# Mutating a minibinder against a TetR family regulator

The target is a TetR family transcriptional regulator from Alcaligenaceae.

Target sequence: MRKVLLTTAMQMMADGITPSLTELAEAAEVSRATAYRYFPTQSDLIAAVVDESLGPILSWESPSKDAAARIDELIKYAYPRLEQFEVQLRAAIQISLQQGAQERASKLKNEHPLVRGHRVELLKHAIAPLRESVSDRLFLKTTRALSMIYGTEVFLVLKDIWHLDIDEIIDIVRWTASAIMKHAVDESAAAKPSKKSPRKA

Starting binder: GDPELQKLFDLYKKYKDRIEKSFKKGSSTKAEVKEDAKLYKEIIKLLVKLLKKYYKKGDEDNLKAAEAVLDGFIAVNQFMMAQ

Here is the predicted structure of the unmutated complex.
């Protein structure tokens, strides 16, 4: 039964519908009580669909040893897939915002929080070769900067406000990532002492 | 037996092979992602149809086969499929 419900939700979201549990129960031809037994909240349902839908993006790998090339490859690979799953990913943002507001208003922790942050480990993986060239502090700062320009939240700005298409979005994101990577290398190089004038004892 | 179940197996195998190939080369073009998205939707549509049909009929053997395809399809989509 859980598999029937999950697969029905996966189909509805692939078709552009973010289902309520009532809508899911109707589409799967089961009682509302049955649907709620397997997915107590809409958040639980959306999290299951999102987590089970995104494996190709999260398992991305590159043979390159150049961190700047790796992040550029990741952006070109991932953004068309982010657009493919845009409905599911936007629904996850909406649920996360709603849970945060509920926790602030009620002071009660959500027992079934939507887990986000997969991008953190993906971005660390993508730019891992940068660790050879920068401090751990600068590596983390660079990862955080990239996290501002990687993900569906970029569509909230570049699609919804600026009305750009996916190719225009990819171009801007690649340009920005390149600038971030260059700045990290340049900052690290500026902090290192010169080796051209050795001191004699 | 059921020709729709055989179609489901064929679609799943095509999707799995395509995803594994993209993983091995470390890249996908926009055209490849568009085709993968089409296969994803076709597989899900057929899975919903067959799972509901076999569950209602009490067809345990075909239900187990369709559920195995769903489990494999989810596993192909999981980020832990790297070798």
């Amino acid at each position: 039964m859980r598999k029937v419900l999950l697969t029905t939700a996966m189909q509805m979201m692939a078709d552009g519908i973010t289902p309520s549990l009532t809508e899911l129960a109707e589409a799967a031809e089961v009682s509302r009580a049955t649907a709620y037994r397997y997915f107590p909240t809409q958040s639980d349902l959306i999290a299951a669909v999102v987590d089970e839908s995104l494996g190709p993006i999260l398992s991305w790998e590159s043979p390159s040893k150049d961190a700047a090339a790796r992040i550029d490859e990741l952006i070109k690979y991932a953004y068309p897939r982010l657009e493919q799953f845009e409905v599911q990913l936007r629904a996850a943002i909406q649920i996360s915002l709603q849970q945060g507001a509920q926790e602030r208003a009620s002071k009660l922790k959500n027992e079934h929080p939507l887990v986000r942050g997969h991008r953190v480990e993906l971005l660390k993986h993508a730019i891992a070769p940068l660790r050879e060239s920068v401090s751990d502090r600068l590596f983390l700062k660079t990862t955080r900067a990239l996290s501002m320009i990687y993900g569906t939240e970029v569509f909230l700005v570049l699609k919804d406000i600026w009305h750009l298409d996916i190719d225009e979005i990819i171009d801007i994101v690649r340009w920005t990532a390149s600038a971030i990577m260059k700045h990290a290398v340049d900052e690290s190089a500026a902090a290192k002492p010169s080796k051209k004038s050795p001191r004699k004892a | 037996g059921d020709p729709e179940l055989q179609k489901l197996f064929d679609l799943y195998k095509k999707y799995k092979d395509r995803i594994e190939k993209s993983f091995k080369k470390g890249s996908s073009t926009k055209a490849e992602v568009k085709e993968d998205a089409k296969l994803y939707k076709e597989i899900i549509k057929l899975l919903v149809k067959l799972l509901k049909k076999y569950y209602k009929k009490g067809d345990e053997d075909n239900l187990k086969a369709a559920e195995a395809v769903l489990d494999g399809f989810i596993a192909v989509n999981q980020f832990m499929m790297a070798q």

All structures and effects here are computed, not measured, and reflect how a model rates each predicted interface.

## Step 1: Asp36Asn, Ala37Leu, Leu70Arg, Phe73Tyr

The modelled interface deteriorates sharply, and the binder cannot be reliably placed. Asn36 lacks the charge that paired Asp36 with target Arg81, while Arg70 brings positive charge to where leucine lay against target Lys3. Either could contribute, as could the larger side chains at 37 and 73.

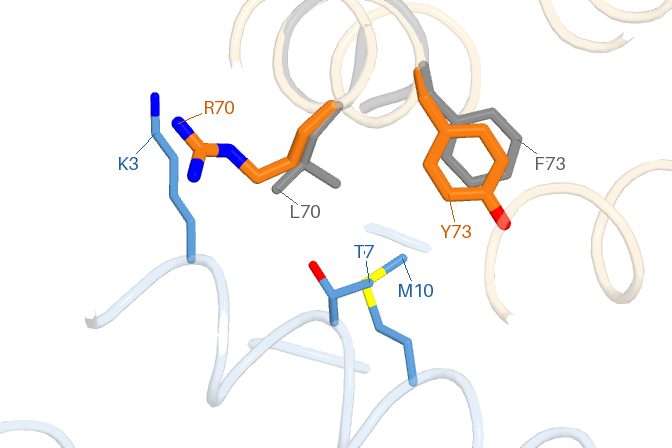
Leu70Arg and Phe73Tyr, overlaid on the earlier pose near target Lys3, Thr7 and Met10, with old side chains gray, new ones orange and target residues blue. Dashes in these pictures mark polar contacts in a single prediction; a bond that most other predictions lack is treated as absent in the text.

## Step 2: Lys45Glu, Glu67Gln

This pair scores below the starting design. Binder position 45 only grazes target Gln11 either way, but Gln67 largely loses the contact Glu67 had with target Lys3. Removing an acid beside that lysine may be the cost.

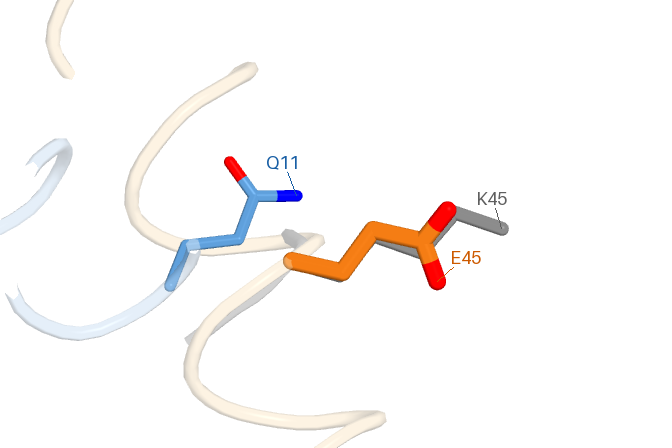
Lys45Glu beside target Gln11.

## Step 3: Leu51Glu

The mutation is predicted to be about neutral and is not kept. Leu51 rested on target Thr7, whereas Glu51 hydrogen-bonds to target Ser31 and the Ala33 backbone. The binder sits differently, so this says little about glutamate in the original arrangement.

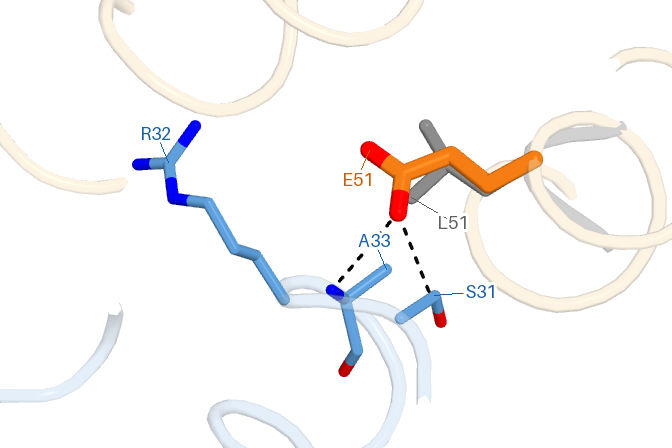
Leu51Glu near target Ser31, Arg32 and Ala33, with the old binder overlaid on the new pose.

## Step 4: Phe23Tyr, Asp36Glu, Ile44Val, Leu47Phe

These mutations bring a large predicted loss, leaving no dependable pose. They alter the binder's packing on target Ser59, Thr7, Met10 and Gln11 and lengthen the acid paired with target Arg81. No single cause can be identified.

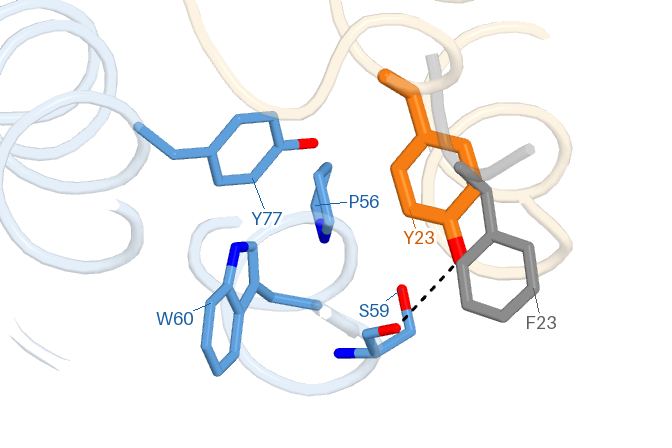
Phe23Tyr among target Pro56, Ser59, Trp60 and Tyr77.

## Step 5: Ile44Tyr, Phe79Asn

The pair is predicted to destabilize the complex severely, and the binder's position becomes uncertain. Ile44 fitted against target Thr7, Met10 and Gln11, where a tyrosine ring may be too bulky. Binder Phe79 made only glancing contact, though its replacement could also matter.

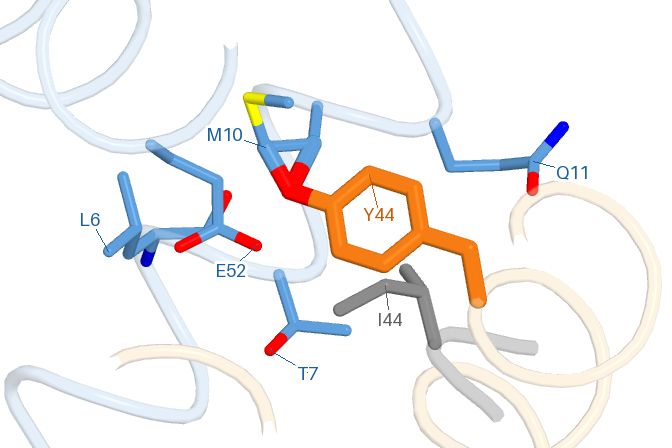
Ile44Tyr near target Thr7, Met10 and Gln11.

## Step 6: Val33Leu, Ile44Val, Leu47Tyr, Leu70Lys

The variant scores far below the working design, with no trustworthy pose. Leu33 adds bulk where valine met target Pro80, and Lys70 again sets a positive charge near target Lys3. Crowding and repulsion are plausible, but the four effects cannot be separated.

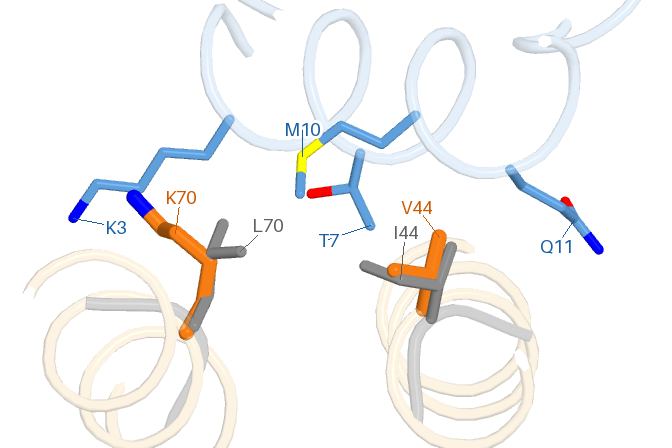
Leu70Lys and Ile44Val, overlaid on the earlier pose near target Lys3, Thr7, Met10 and Gln11.

## Step 7: Gln78Lys

The modelled interface improves, and Lys78 enters the working design. Gln78 only brushed target Asp51, Glu52 and Gly55, while the lysine lies against Glu52. A long, positive side chain probably suits this acidic patch, although no salt bridge appears.

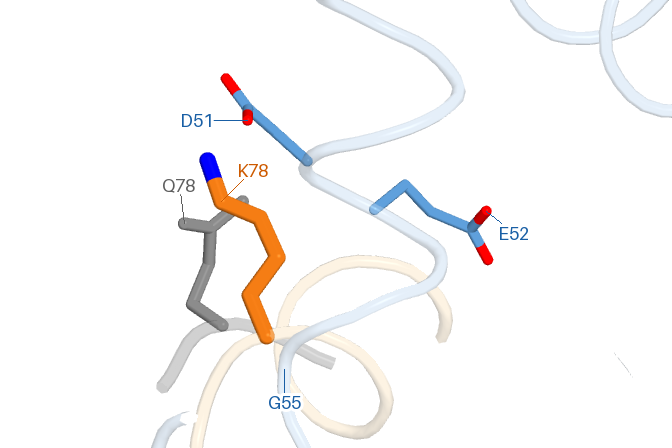
Gln78Lys beside target Asp51, Glu52 and Gly55.

## Step 8: Gly26Gln, Ile44His, Lys45Asn, Lys78His

Together these are predicted to be very harmful, and no reliable pose emerges. The binder gives up the lysine on target Glu52 and gains a polar ring where Ile44 met target Met10 and Gln11. Replacing Gly26 may also restrict its loop.

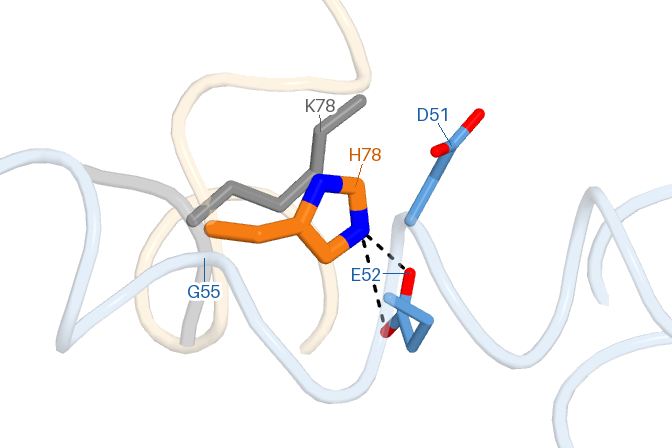
Lys78His near target Asp51, Glu52 and Gly55.

## Step 9: Asp71Trp

This mutation alone causes a large predicted loss and leaves the pose unresolved. Asp71 formed a salt bridge with target Lys3, which tryptophan cannot do. The lost charge, the added bulk or both could be responsible.

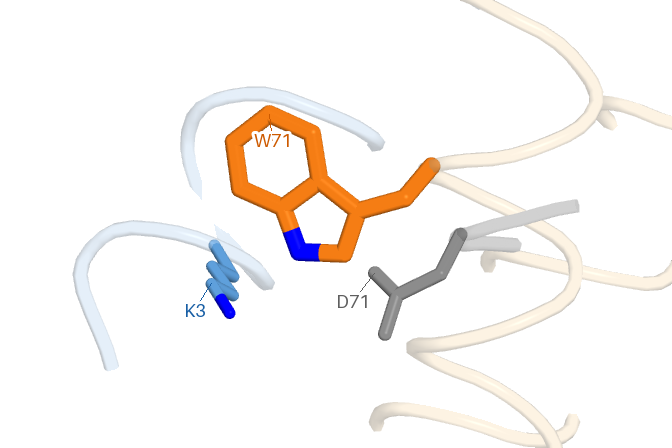
Asp71Trp beside target Lys3.

## Step 10: Tyr55Ile, Lys78Gln

The modelled interface deteriorates greatly. Tyr55 lay against target Met1, whereas Ile55 merely skims target Val4. Gln78 hydrogen-bonds to the backbone of target Asp51 and meets Gly55, but no longer packs against Glu52. Undoing step 7 probably explains part of the drop.

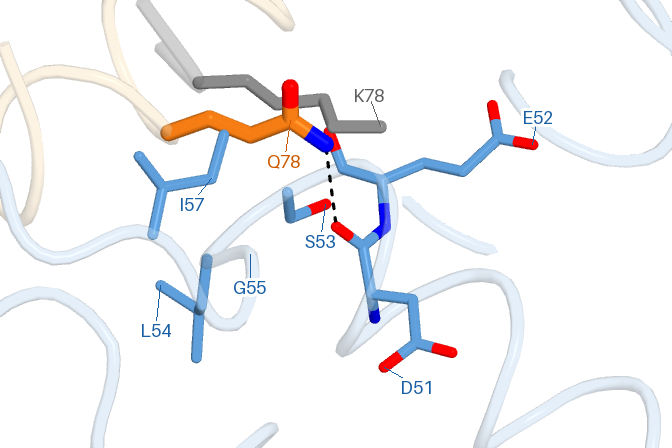
Lys78Gln near target Asp51, Glu52, Gly55 and Ile57.

## Step 11: Phe23Val, Ile44Val, Phe79Met, Met81Phe

The set is predicted to stabilize the complex, and all four are carried forward. Met81 hardly reached target Leu58, but Phe81 settles among target Leu54, Arg81, Leu82, Phe85 and Leu89, a largely hydrophobic patch suited to an aromatic ring. Val23 keeps the contact with target Ser59 and adds a backbone hydrogen bond to Glu61.

Binder Gly26 also gains backbone bonds to target Trp60 and Glu61, and binder Met80 gains one to target Tyr77. Val44 retains its predecessor's contacts, while Met79 touches the target only lightly. Phe81 is an attractive explanation, but it is not tested alone.

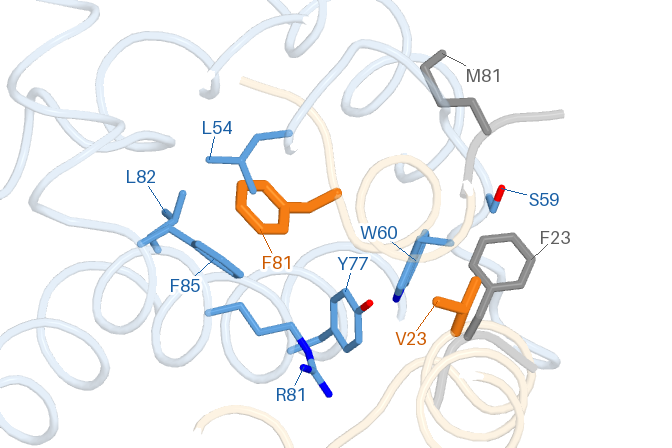
Met81Phe and Phe23Val near target Leu54, Ser59, Trp60, Leu82 and Phe85, with the old binder overlaid on the new pose.

## Step 12: Val33Ile, Lys56Ile, Glu67Lys, Ala82Glu

A large predicted loss follows, with no convincing placement. Ile56 cannot keep the salt bridge to target Glu29, and Lys67 reverses the charge beside target Lys3. Glu82 introduces an acid where alanine nestled against target Pro56, Leu58 and His118. Any of these may contribute.

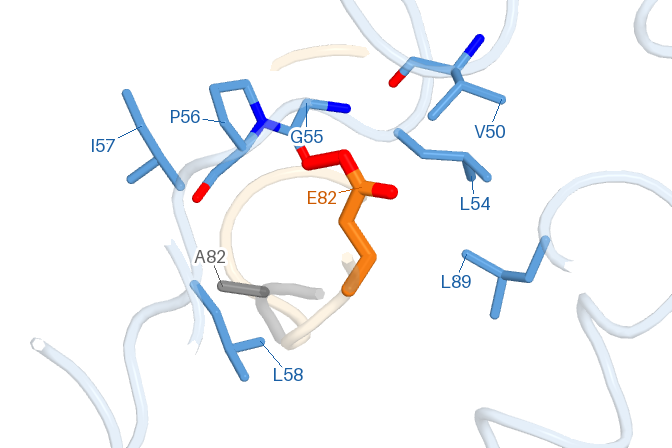
Ala82Glu near target Leu54, Pro56, Leu58 and Leu89.

## Step 13: Asp61Ala

The mutation is predicted to be harmless, but offers no gain and is set aside. Neither side chain at binder position 61 makes lasting contact with the target, which fits the unchanged outcome.

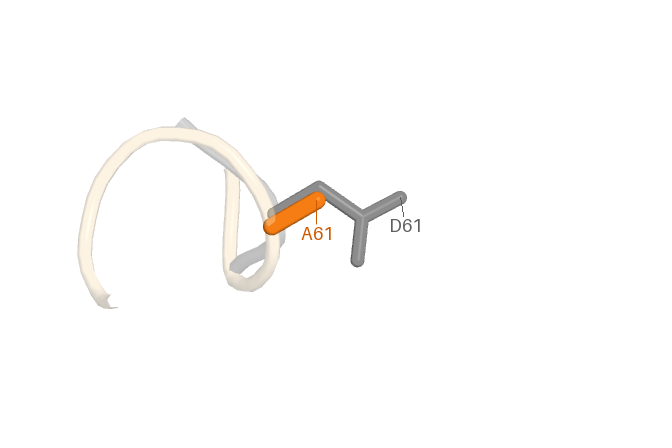
Asp61Ala, with no target residue close enough to draw.

## Step 14: Val23Ile, Ser28Ala, Val44Ala, Met80Ala

This variant scores far below the working design. Ile23 loses the backbone bond to target Glu61, Ala28 cannot supply serine's hydrogen bond to target Arg81, and Ala44 no longer reaches target Met10. Ala80 loses methionine's contacts with target Tyr77, Arg81 and Phe85, and binder Phe81 also leaves the latter two. The shorter side chains appear to leave the interface underfilled.

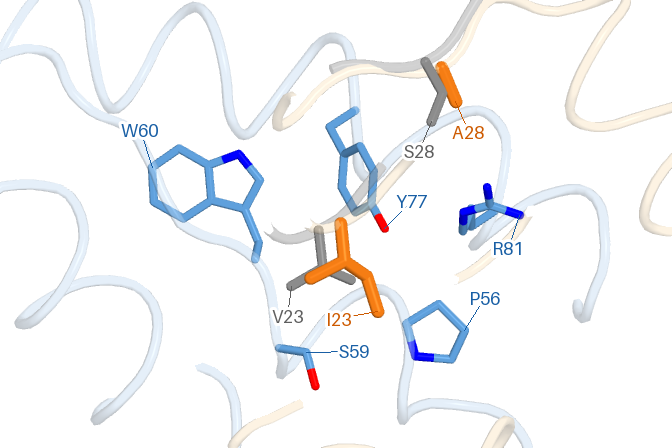
Val23Ile and Ser28Ala near target Pro56, Ser59, Tyr77 and Arg81.

## Step 15: Lys24Phe

The mutation is predicted to be harmful. Both side chains only graze target Glu61. Elsewhere, binder Lys52 loses its packing on target Glu29, while binder Leu70 and Met79 gain contacts. These mixed changes do not clearly explain the result.

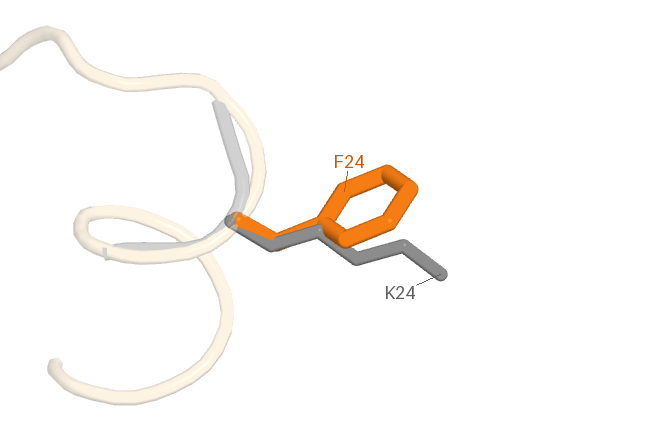
Lys24Phe, with no target residue close enough to draw.

## Step 16: Ile74Leu, Gln83Asn

The pair gives a predicted gain and joins the working design. Ile74 lay against target Glu52, whereas Leu74 meets Met10 and Ser53, arguably better company for a hydrophobic side chain. Asn83 trades a backbone bond with target His118 for hydrogen bonds to the side chain and backbone of Thr152. It also keeps contact with target Leu89 and adds Leu82. Either mutation could carry the gain.

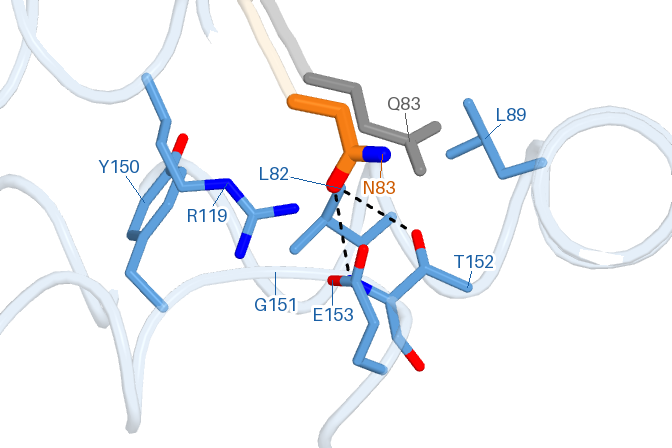
Gln83Asn near target Leu82, Leu89 and Thr152.

## Step 17: Val44His

The modelled interface deteriorates drastically, and the binder has no settled position. Val44 packed against target Met10 and Gln11. Histidine is larger and more polar, and this result, consistent with steps 5 and 8, suggests that the site accommodates rings poorly.

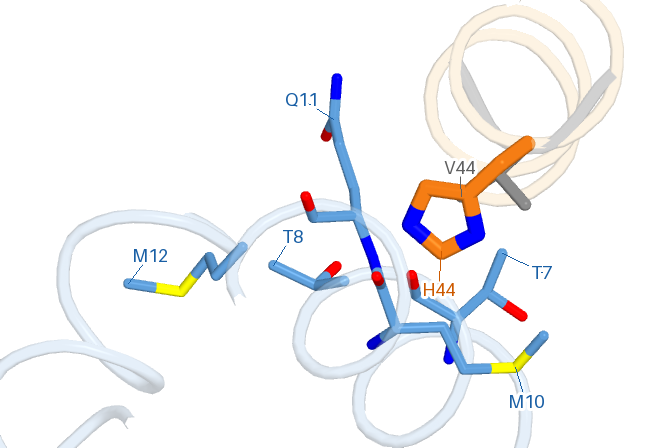
Val44His, overlaid on the earlier pose near target Thr7, Met10 and Gln11.

## Step 18: Ser28Thr, Lys41Met, Leu51Gln, Glu67Arg

These are predicted to destabilize the complex strongly, leaving no credible pose. The original residues contacted target Arg81, Ala14, Thr7 and Lys3, respectively. Arg67 may repel that lysine, but the other mutations could share the blame.

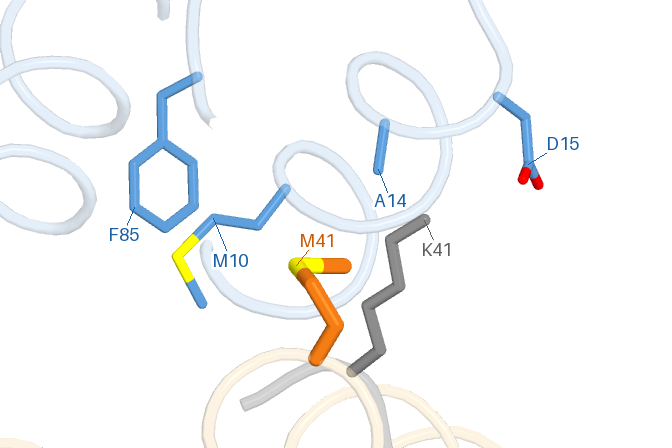
Lys41Met near target Met10, Ala14, Asp15 and Phe85.

## The final design

The best design comes from step 16 and scores far above the start, with a confidently predicted interface. It carries Phe23Val, Ile44Val, Ile74Leu, Gln78Lys, Phe79Met, Met81Phe and Gln83Asn.

Final binder: GDPELQKLFDLYKKYKDRIEKSVKKGSSTKAEVKEDAKLYKEIVKLLVKLLKKYYKKGDEDNLKAAEAVLDGFLAVNKMMFAN

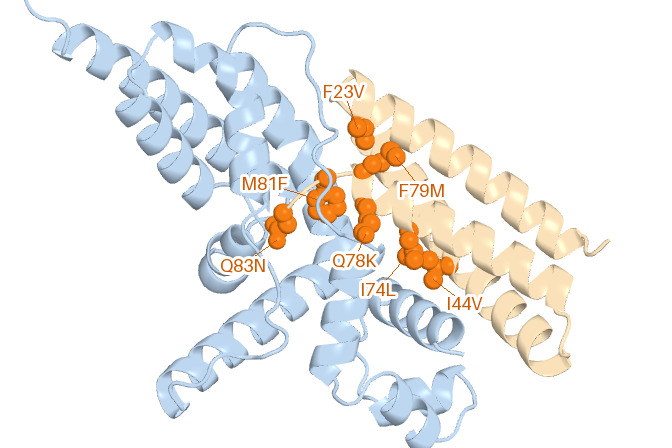
The final complex, with the target pale blue, the binder pale orange and the mutated side chains as orange spheres.

## What this target wants

The predictions favor complementary charges. Binder Asp71 and Glu67 sit by target Lys3, Asp36 pairs with target Arg81, and Lys30, Lys52 and Lys78 meet target Asp167, Glu29 and Glu52, respectively. Single mutations support the choices at 71 and 78.

Along the target's first helix, the models favor hydrophobic packing from binder positions 48, 51, 73 and 74, with a compact, branched valine or isoleucine at 44. At the binder's tail, they favor Met80 and an aromatic Phe81 against the patch around target Phe85, a small Ala82, and Asn83 bonded to target Thr152. Binder Val23 and Gly26 add backbone bonds to target Glu61, and Ser28 bonds to target Arg81. Most of these preferences rest on contacts or combined mutations.

The clearest things to avoid, by prediction, are histidine at binder position 44, tryptophan at 71 and phenylalanine at 24. Positive charges at 67 or 70 and alanine at 28, 44 or 80 also look unfavorable, though each appears only alongside other mutations.